Mutating a minibinder against a Jiangella anatolica nuclease toxin domain protein

Target sequence: MCGTPAPNLTPEGAGRSGAFNQAKRDSGVPTSMSPSRVLPNVNKRDKVQPGRRYEWDLPSAGGGTRTVVIRDDSKGHFWGPGNSQNRGPHFNTQDGGHYDY

Starting binder sequence: SFSWVKGMSYEELVKLIDKAFSILMKGYSKSGASEARSILEEVKEIASESDFSEKDLDDIRFDLMMLFLLIKKIENS

Predicted structure:
């Protein structure tokens, strides 16, 4: 898929809550489980962006705990007119999933 | 008097939600949660009386739900 944006994983007609719940299911988070933490959405330069970062502490298969992260990029990305990577509001999972809403 | 609230734009409501969130981030205190709750209840009331698009209402309702859940956790801690 060279040069195309990441596919949208949100179920048809699901809205923002449905996109979030699908991101949780795909990340192994029970959909009824509230986040352990709600944090500001920061980019790789630690600058606050619109949106939130949601974290859950879950048991790891080999023992111990693991942290699952879902980011809410509530204003999406704009890289300039005509850029194929421009994207509206969405959630991201740690494995690179995109859930448009 | 709440007459000033009838003219609020979607962007102004988002700023109020972000204000409530910033209050919560200052230490997850119960007093901060009470202050944030007061702001978010006002946002909820304004949104219910507004003619925003369904998309904008859905976005506001999602943020309200998530932040009310956080507030409840803080209040019960």
């Amino acid at each position: 898929m060279c040069g195309t944006p990441a596919p949208n994983l949100t179920p048809e007609g699901a809205g923002r809550s449905g996109a979030f719940n699908q991101a949780k299911r795909d990340s192994g988070v029970p959909t009824s489980m509230s986040p352990s933490r709600v944090l500001p959405n920061v980019n790789k330069r630690d600058k606050v962006q619109p949106g939130r970062r949601y974290e859950w502490d879950l048991p790891s298969a080999g023992g111990g705990t693991r942290t699952v992260v879902i980011r809410d990029d509530s204003k999406g990305h704009f890289w300039g007119p005509g850029n194929s990577q421009n994207r509206g509001p969405h959630f991201n999972t740690q494995d690179g999933g995109h859930y448009d809403y | 008097s709440f007459s000033w609230v009838k003219g609020m734009s979607y962007e102004e409501l988002v700023k109020l939600i972000d204000k409530a969130f910033s209050i919560l981030m200052k230490g997850y205190s119960k007093s901060g949660a009470s202050e944030a709750r007061s702001i978010l209840e006002e946002v909820k009331e304004i949104a219910s009386e507004s003619d925003f698009s369904e998309k904008d209402l859905d976005d506001i309702r999602f943020d309200l739900m998530m932040l009310f859940l956080l507030i409840k956790k803080i209040e019960n801690s």

The target is an HNH/Endo VII superfamily nuclease toxins domain-containing protein from Jiangella anatolica, and the sequence may represent just one domain of it. The binder has 77 residues. All the structures and binding effects here come from computation, and none has been measured.

The site combines a helical stretch of the target, carrying R16, S17 and F20, with strands and adjoining loops carrying P35, V38, L39, P40, R52, Y54 and F91. From binder helix 1, D18 forms a salt bridge with target R52, while F21 lies against target V38, L39, P40 and R52. Binder Y28, in the following loop, hydrogen-bonds to the backbone of target V38.

From binder helix 3, F62 rests on target R16, S17, F20 and F91, M66 on target F20, P35 and Y54, and L70 on target V38. Binder D63 pairs with target R16 and R52, though it sits near the like charge of target D72. Binder D58 and D59 hydrogen-bond with target R16, and binder K73 with the backbone of target P35. Each round mutates the best design so far, which we call the parent.

Round 1. The predicted effect of F62K is strongly unfavorable for binding. The parent's phenylalanine lies among target R16, S17, F20 and F91, whereas the lysine variant cannot be placed reliably on the target. Losing the ring probably costs packing, and a positive charge beside target R16 may add to the penalty.

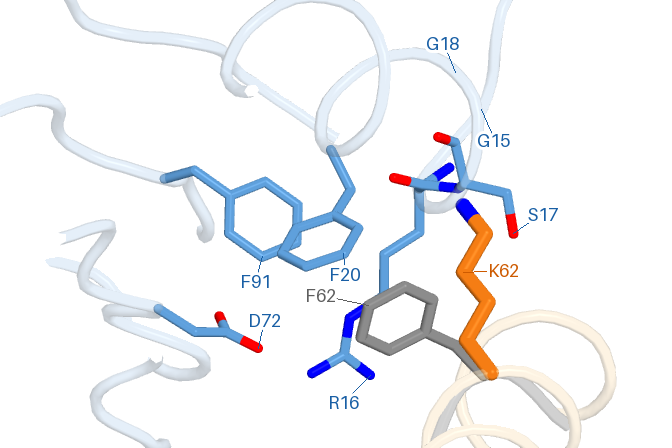
F62K is laid onto the parent's pose near target R16, S17, F20 and F91, with the old side chain gray, the new one orange and target residues blue. Here and below, any dashes link polar atoms that lie close in one sampled model; the discussion ignores those that don't recur across predictions.

Round 2. When you put M25F into the binder, predicted affinity rises. The methionine in helix 1 only grazes target V38, L39 and P40, while phenylalanine settles against L39 and P40. A broad, rigid ring plausibly covers this nonpolar patch better than a flexible chain does. This variant becomes the parent.

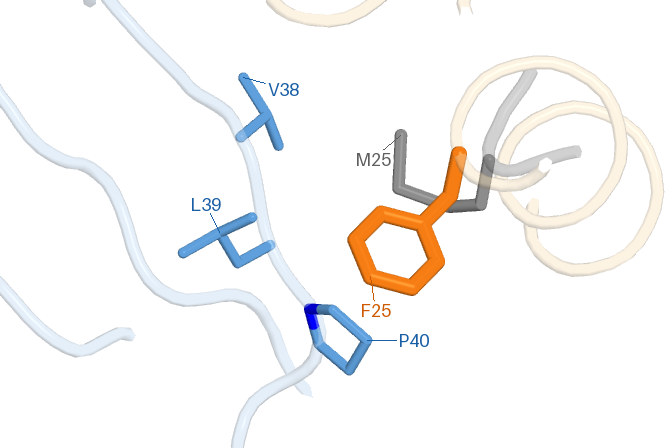
M25F is shown with target V38, L39 and P40.

Round 3. Modelled binding after F25Y is about unchanged. Tyrosine lies on target L39 and P40 just as phenylalanine does, which suggests that the ring does the work and the hydroxyl matters little. The parent keeps F25.

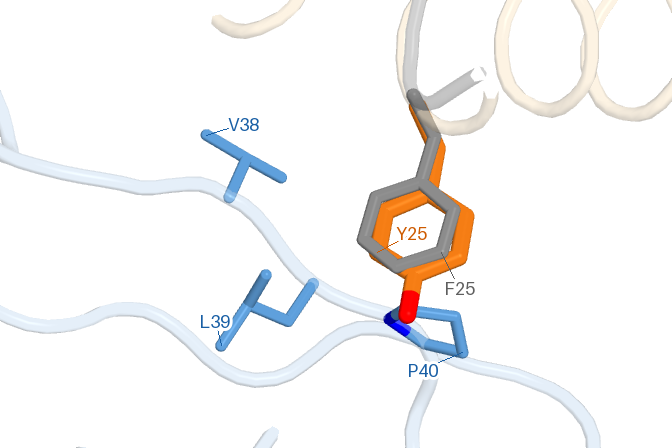
F25Y is shown beside target V38, L39 and P40.

Round 4. According to the structural model, I17F sharply decreases binding. Either side chain at this helix 1 position only brushes target R52, but contacts change elsewhere. Binder D59 loses its backbone hydrogen bond to target R16, and binder F62 leaves target S17. Binder Y28 and L67 pick up target R37 and V38, respectively, and binder K73 switches from the backbone of target P35 to that of S34. The larger ring may disturb the binder's own helix packing, and the interface with it.

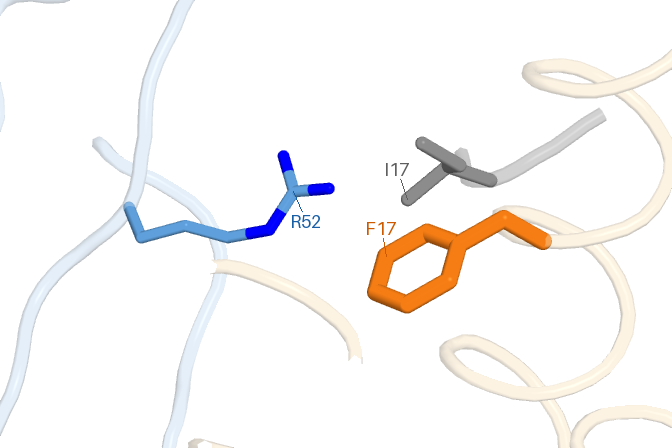
I17F is shown with target R52.

Round 5. The M66L variant loses a great deal of predicted affinity. Leucine meets target F20, P35 and Y54, as methionine does, yet the hydrogen bonds from binder D59 to target R16 and from binder K73 to target P35 disappear. These lie on either side of position 66, so the shorter, branched side chain may alter how helix 3 seats.

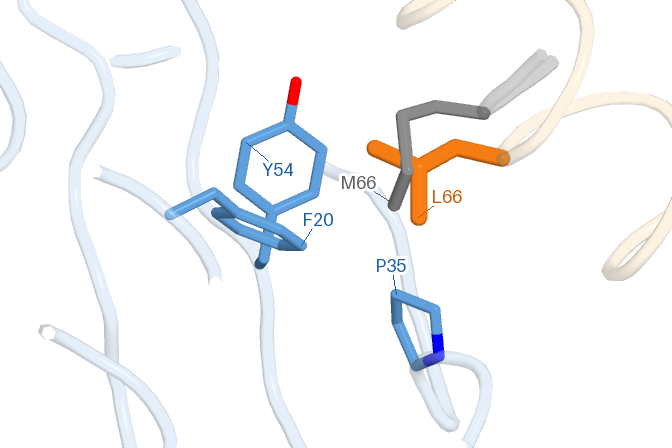
M66L is shown among target F20, P35 and Y54.

Round 6. The K55M variant is predicted to be a far worse binder than the parent. The lysine, in helix 3, makes only glancing contact with target Y101, yet with methionine no convincing complex emerges. The contacts do not explain so large an effect.

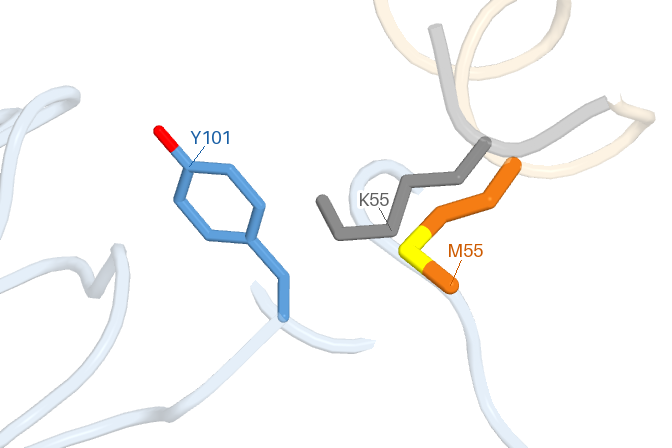
K55M is shown with target Y101.

Round 7. The combination of E11L, F25Y and F62Y is computed to be very unfavorable for binding. In the parent, E11 skims target K75, F25 covers target L39 and P40, and F62 occupies the patch around target F20 and F91. The variant has no dependable binding geometry. Since F25Y alone is neutral, suspicion falls on the other two mutations, which this round cannot separate.

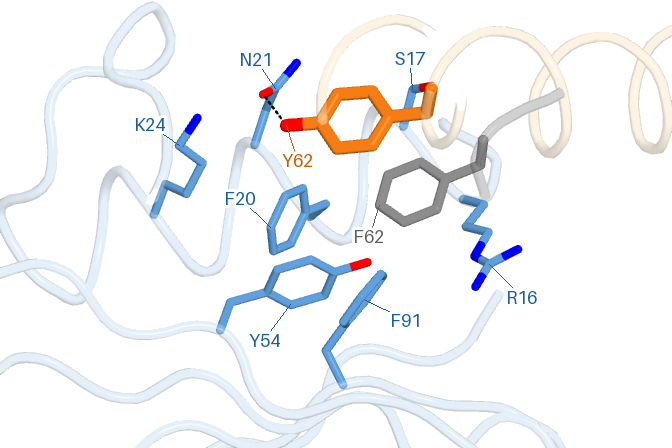
F62Y is shown with target R16, S17, F20, N21, K24, Y54 and F91.

Round 8. When you put F21I, D59Y and L67R into the binder, predicted affinity falls steeply. The parent's F21 spans target V38, L39, P40 and R52, its D59 holds target R16 through a salt bridge and a backbone hydrogen bond, and its L67 lightly touches target V38 and R52. The variant's placement is too uncertain to read contacts from. Removing a ring, removing an acid and putting a positive charge near target R52 could each contribute.

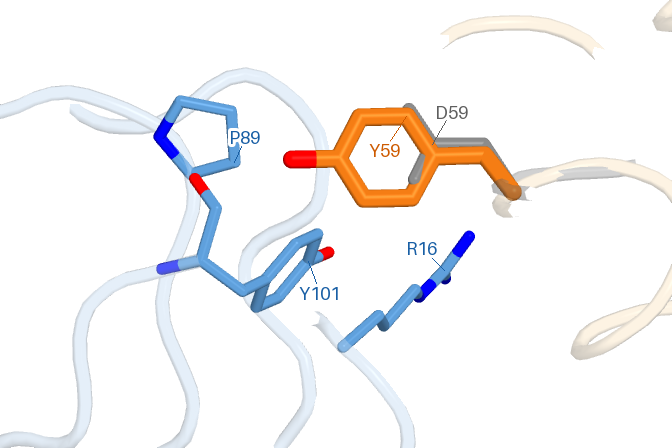
D59Y is laid onto the parent's pose near target R16, P89 and Y101.

Round 9. Computed binding after E11D, K55R and L69Y is greatly reduced. Binder position 11 stays marginal to target K75, while the other two go from glancing to definite contact: R55 hydrogen-bonds to the backbone of target Y101, and Y69 leans on target S34. Binder K73 also gains a hydrogen bond to the backbone of target S36. Nothing in these contacts accounts for the loss, a useful warning against judging a design by added interactions.

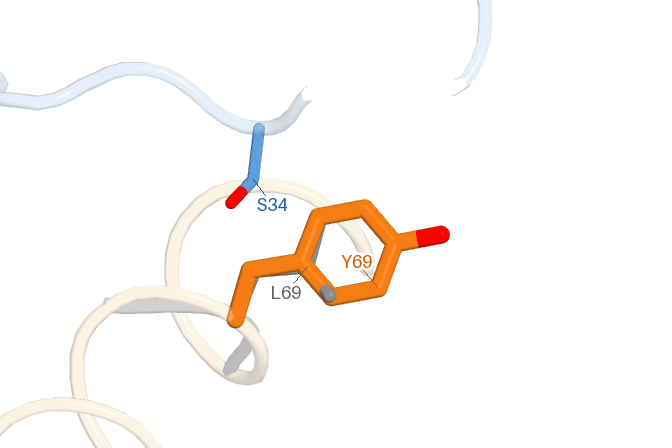
L69Y is shown beside target S34.

Round 10. In the model, F25M, D59Y and K73A together decrease binding severely. Methionine keeps target P40 but no longer packs against L39. Tyrosine retains the backbone hydrogen bond to target R16 but replaces the salt bridge with packing, and alanine cannot make the lysine's bond to the backbone of target P35. Binder F62 does gain target Y54. Undoing round 2 probably explains part of the drop, and the lost polar contacts may add to it.

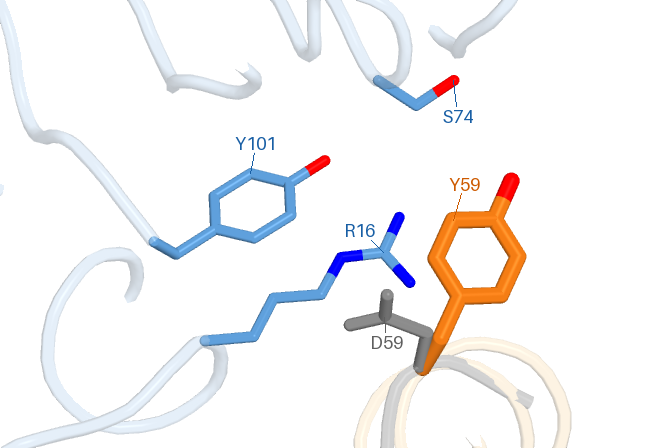
D59Y is shown with target R16, S74 and Y101.

Round 11. The F21D variant loses predicted affinity. Aspartate finds no lasting partner, whereas the ring covers target V38, L39, P40 and R52, and the binder shifts. Binder D18 parts from target R52, and binder F25 from target L39 and P40, while binder E35 and I39 move onto target V38 and R52, respectively. A small charged group seems poorly suited to this largely nonpolar surface, even with an arginine nearby.

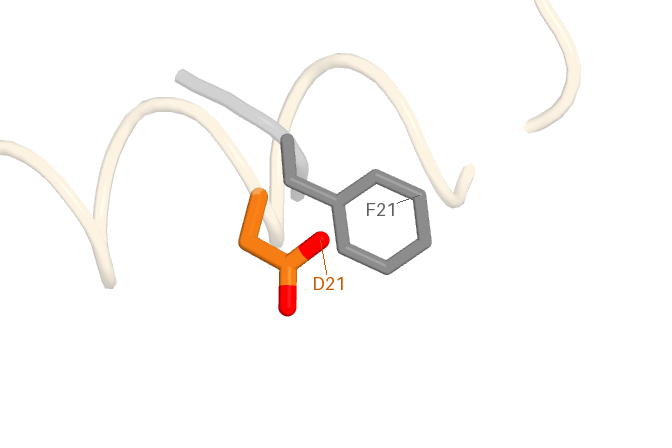
F21D is shown with the old binder laid onto the new pose and no target residue near enough to draw.

Round 12. The F62Y variant is expected to bind far more weakly than the parent. Adding just a hydroxyl to the ring that meets target R16, S17, F20 and F91 leaves no trustworthy docked arrangement, and could be enough to explain round 7. Taken with F62K, this suggests a snug site with little tolerance for a polar tip.

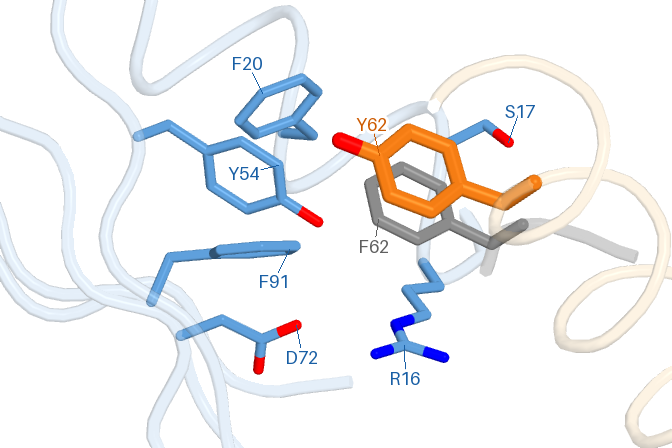
F62Y is shown among target R16, S17, F20, Y54, D72 and F91.

Round 13. The predicted effect of Y28P is favorable for binding. The tyrosine's hydrogen bond to the backbone of target V38 goes, and proline makes no persistent contact of its own, although binder K73 gains a bond to the backbone of target S36. Proline restricts the backbone and may steady the binder's loop in a useful shape, but that is only an inference. The new parent carries M25F and Y28P.

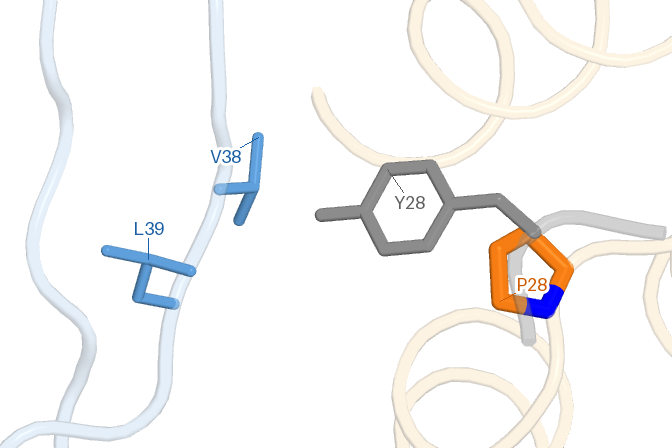
Y28P is shown with target V38 and L39.

Round 14. When you put L69I into the binder, modelled affinity falls. Isoleucine presses on target S34, which leucine only grazes, but binder K73, a turn along helix 3, loses its bond to the backbone of target S36. Branching close to the backbone may fit this spot less well.

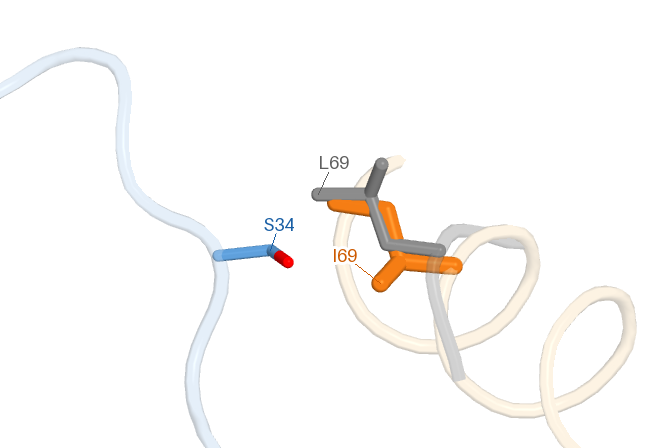
L69I is shown beside target S34.

Round 15. Predicted binding after D18E, F21L and L70I is improved. The longer acid at 18 trades target R52 for a salt bridge with target K75. Leucine at 21 keeps target V38 and R52 but gives up L39 and P40, while isoleucine at 70 adds target P35 and Y54 to its contact with V38. Binder L24 now reaches target V38, and binder F25 extends to target V38 and R52. The hydrogen bonds from binder D58 to target R16 and from binder K73 to target S36 are lost. Better shared nonpolar packing may outweigh those losses, though no single mutation can take the credit. All three pass into the parent.

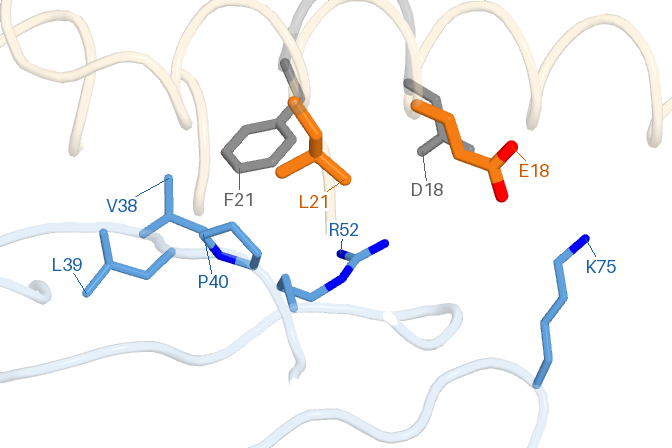
F21L and D18E are shown with target V38, L39, P40, R52 and K75.

Round 16. According to the model, K55R decreases binding. Lysine skims target Y101, and arginine does little more, brushing target P89 and Y101. Farther away, binder E18 loses its salt bridge with target K75, binder L21 comes off target R52, and binder L69 off target S34. A subtle reseating of the binder could be responsible, but the local contacts offer no clear cause.

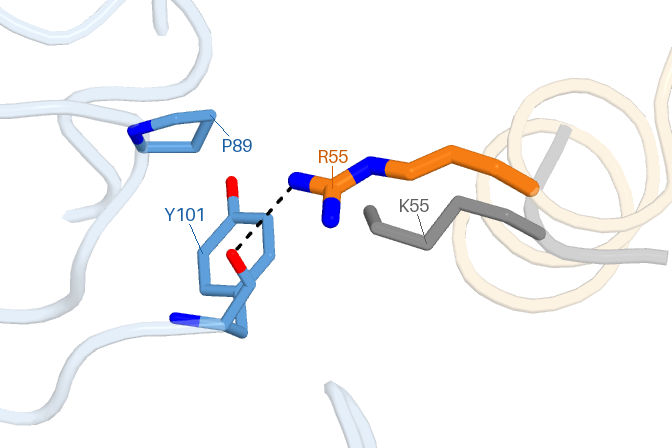
K55R is shown with target P89 and Y101.

The best design is the one from round 15, carrying D18E, F21L, M25F, Y28P and L70I. It is predicted to bind far better than the starting binder, and its interface is modelled with confidence.

Final binder sequence: SFSWVKGMSYEELVKLIEKALSILFKGPSKSGASEARSILEEVKEIASESDFSEKDLDDIRFDLMMLFLIIKKIENS

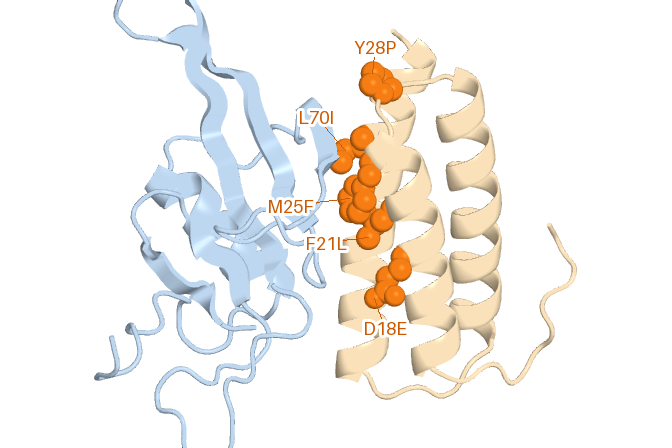
The whole final complex is shown with the target pale blue, the binder pale orange and the side chains that differ from the start as orange spheres.

For this target, the predictions favor a nonpolar center on binder helix 3: phenylalanine at 62 against target F20 and F91, and methionine at 66 against target F20, P35 and Y54. On helix 1, they favor an aromatic ring at 25, either phenylalanine or tyrosine, over target L39 and P40, with nonpolar residues at 21 and 24 beside target V38. Leucine at 21, isoleucine at 70 and glutamate at 18 are supported as a set, and proline is preferred to tyrosine at loop position 28.

Around that center, the best model keeps binder D59 and D63 against target R16, with D63 also pairing with target R52. Binder E18 pairs with target K75, and binder K73 hydrogen-bonds to target S34 and P35, although none of these polar positions is tested alone.

In the binder, the predictions argue against a charge or hydroxyl at 62, leucine at 66, aspartate at 21, phenylalanine at 17 and isoleucine at 69. They also favor lysine over methionine or arginine at 55, so even a residue with little target contact should not be assumed free to change.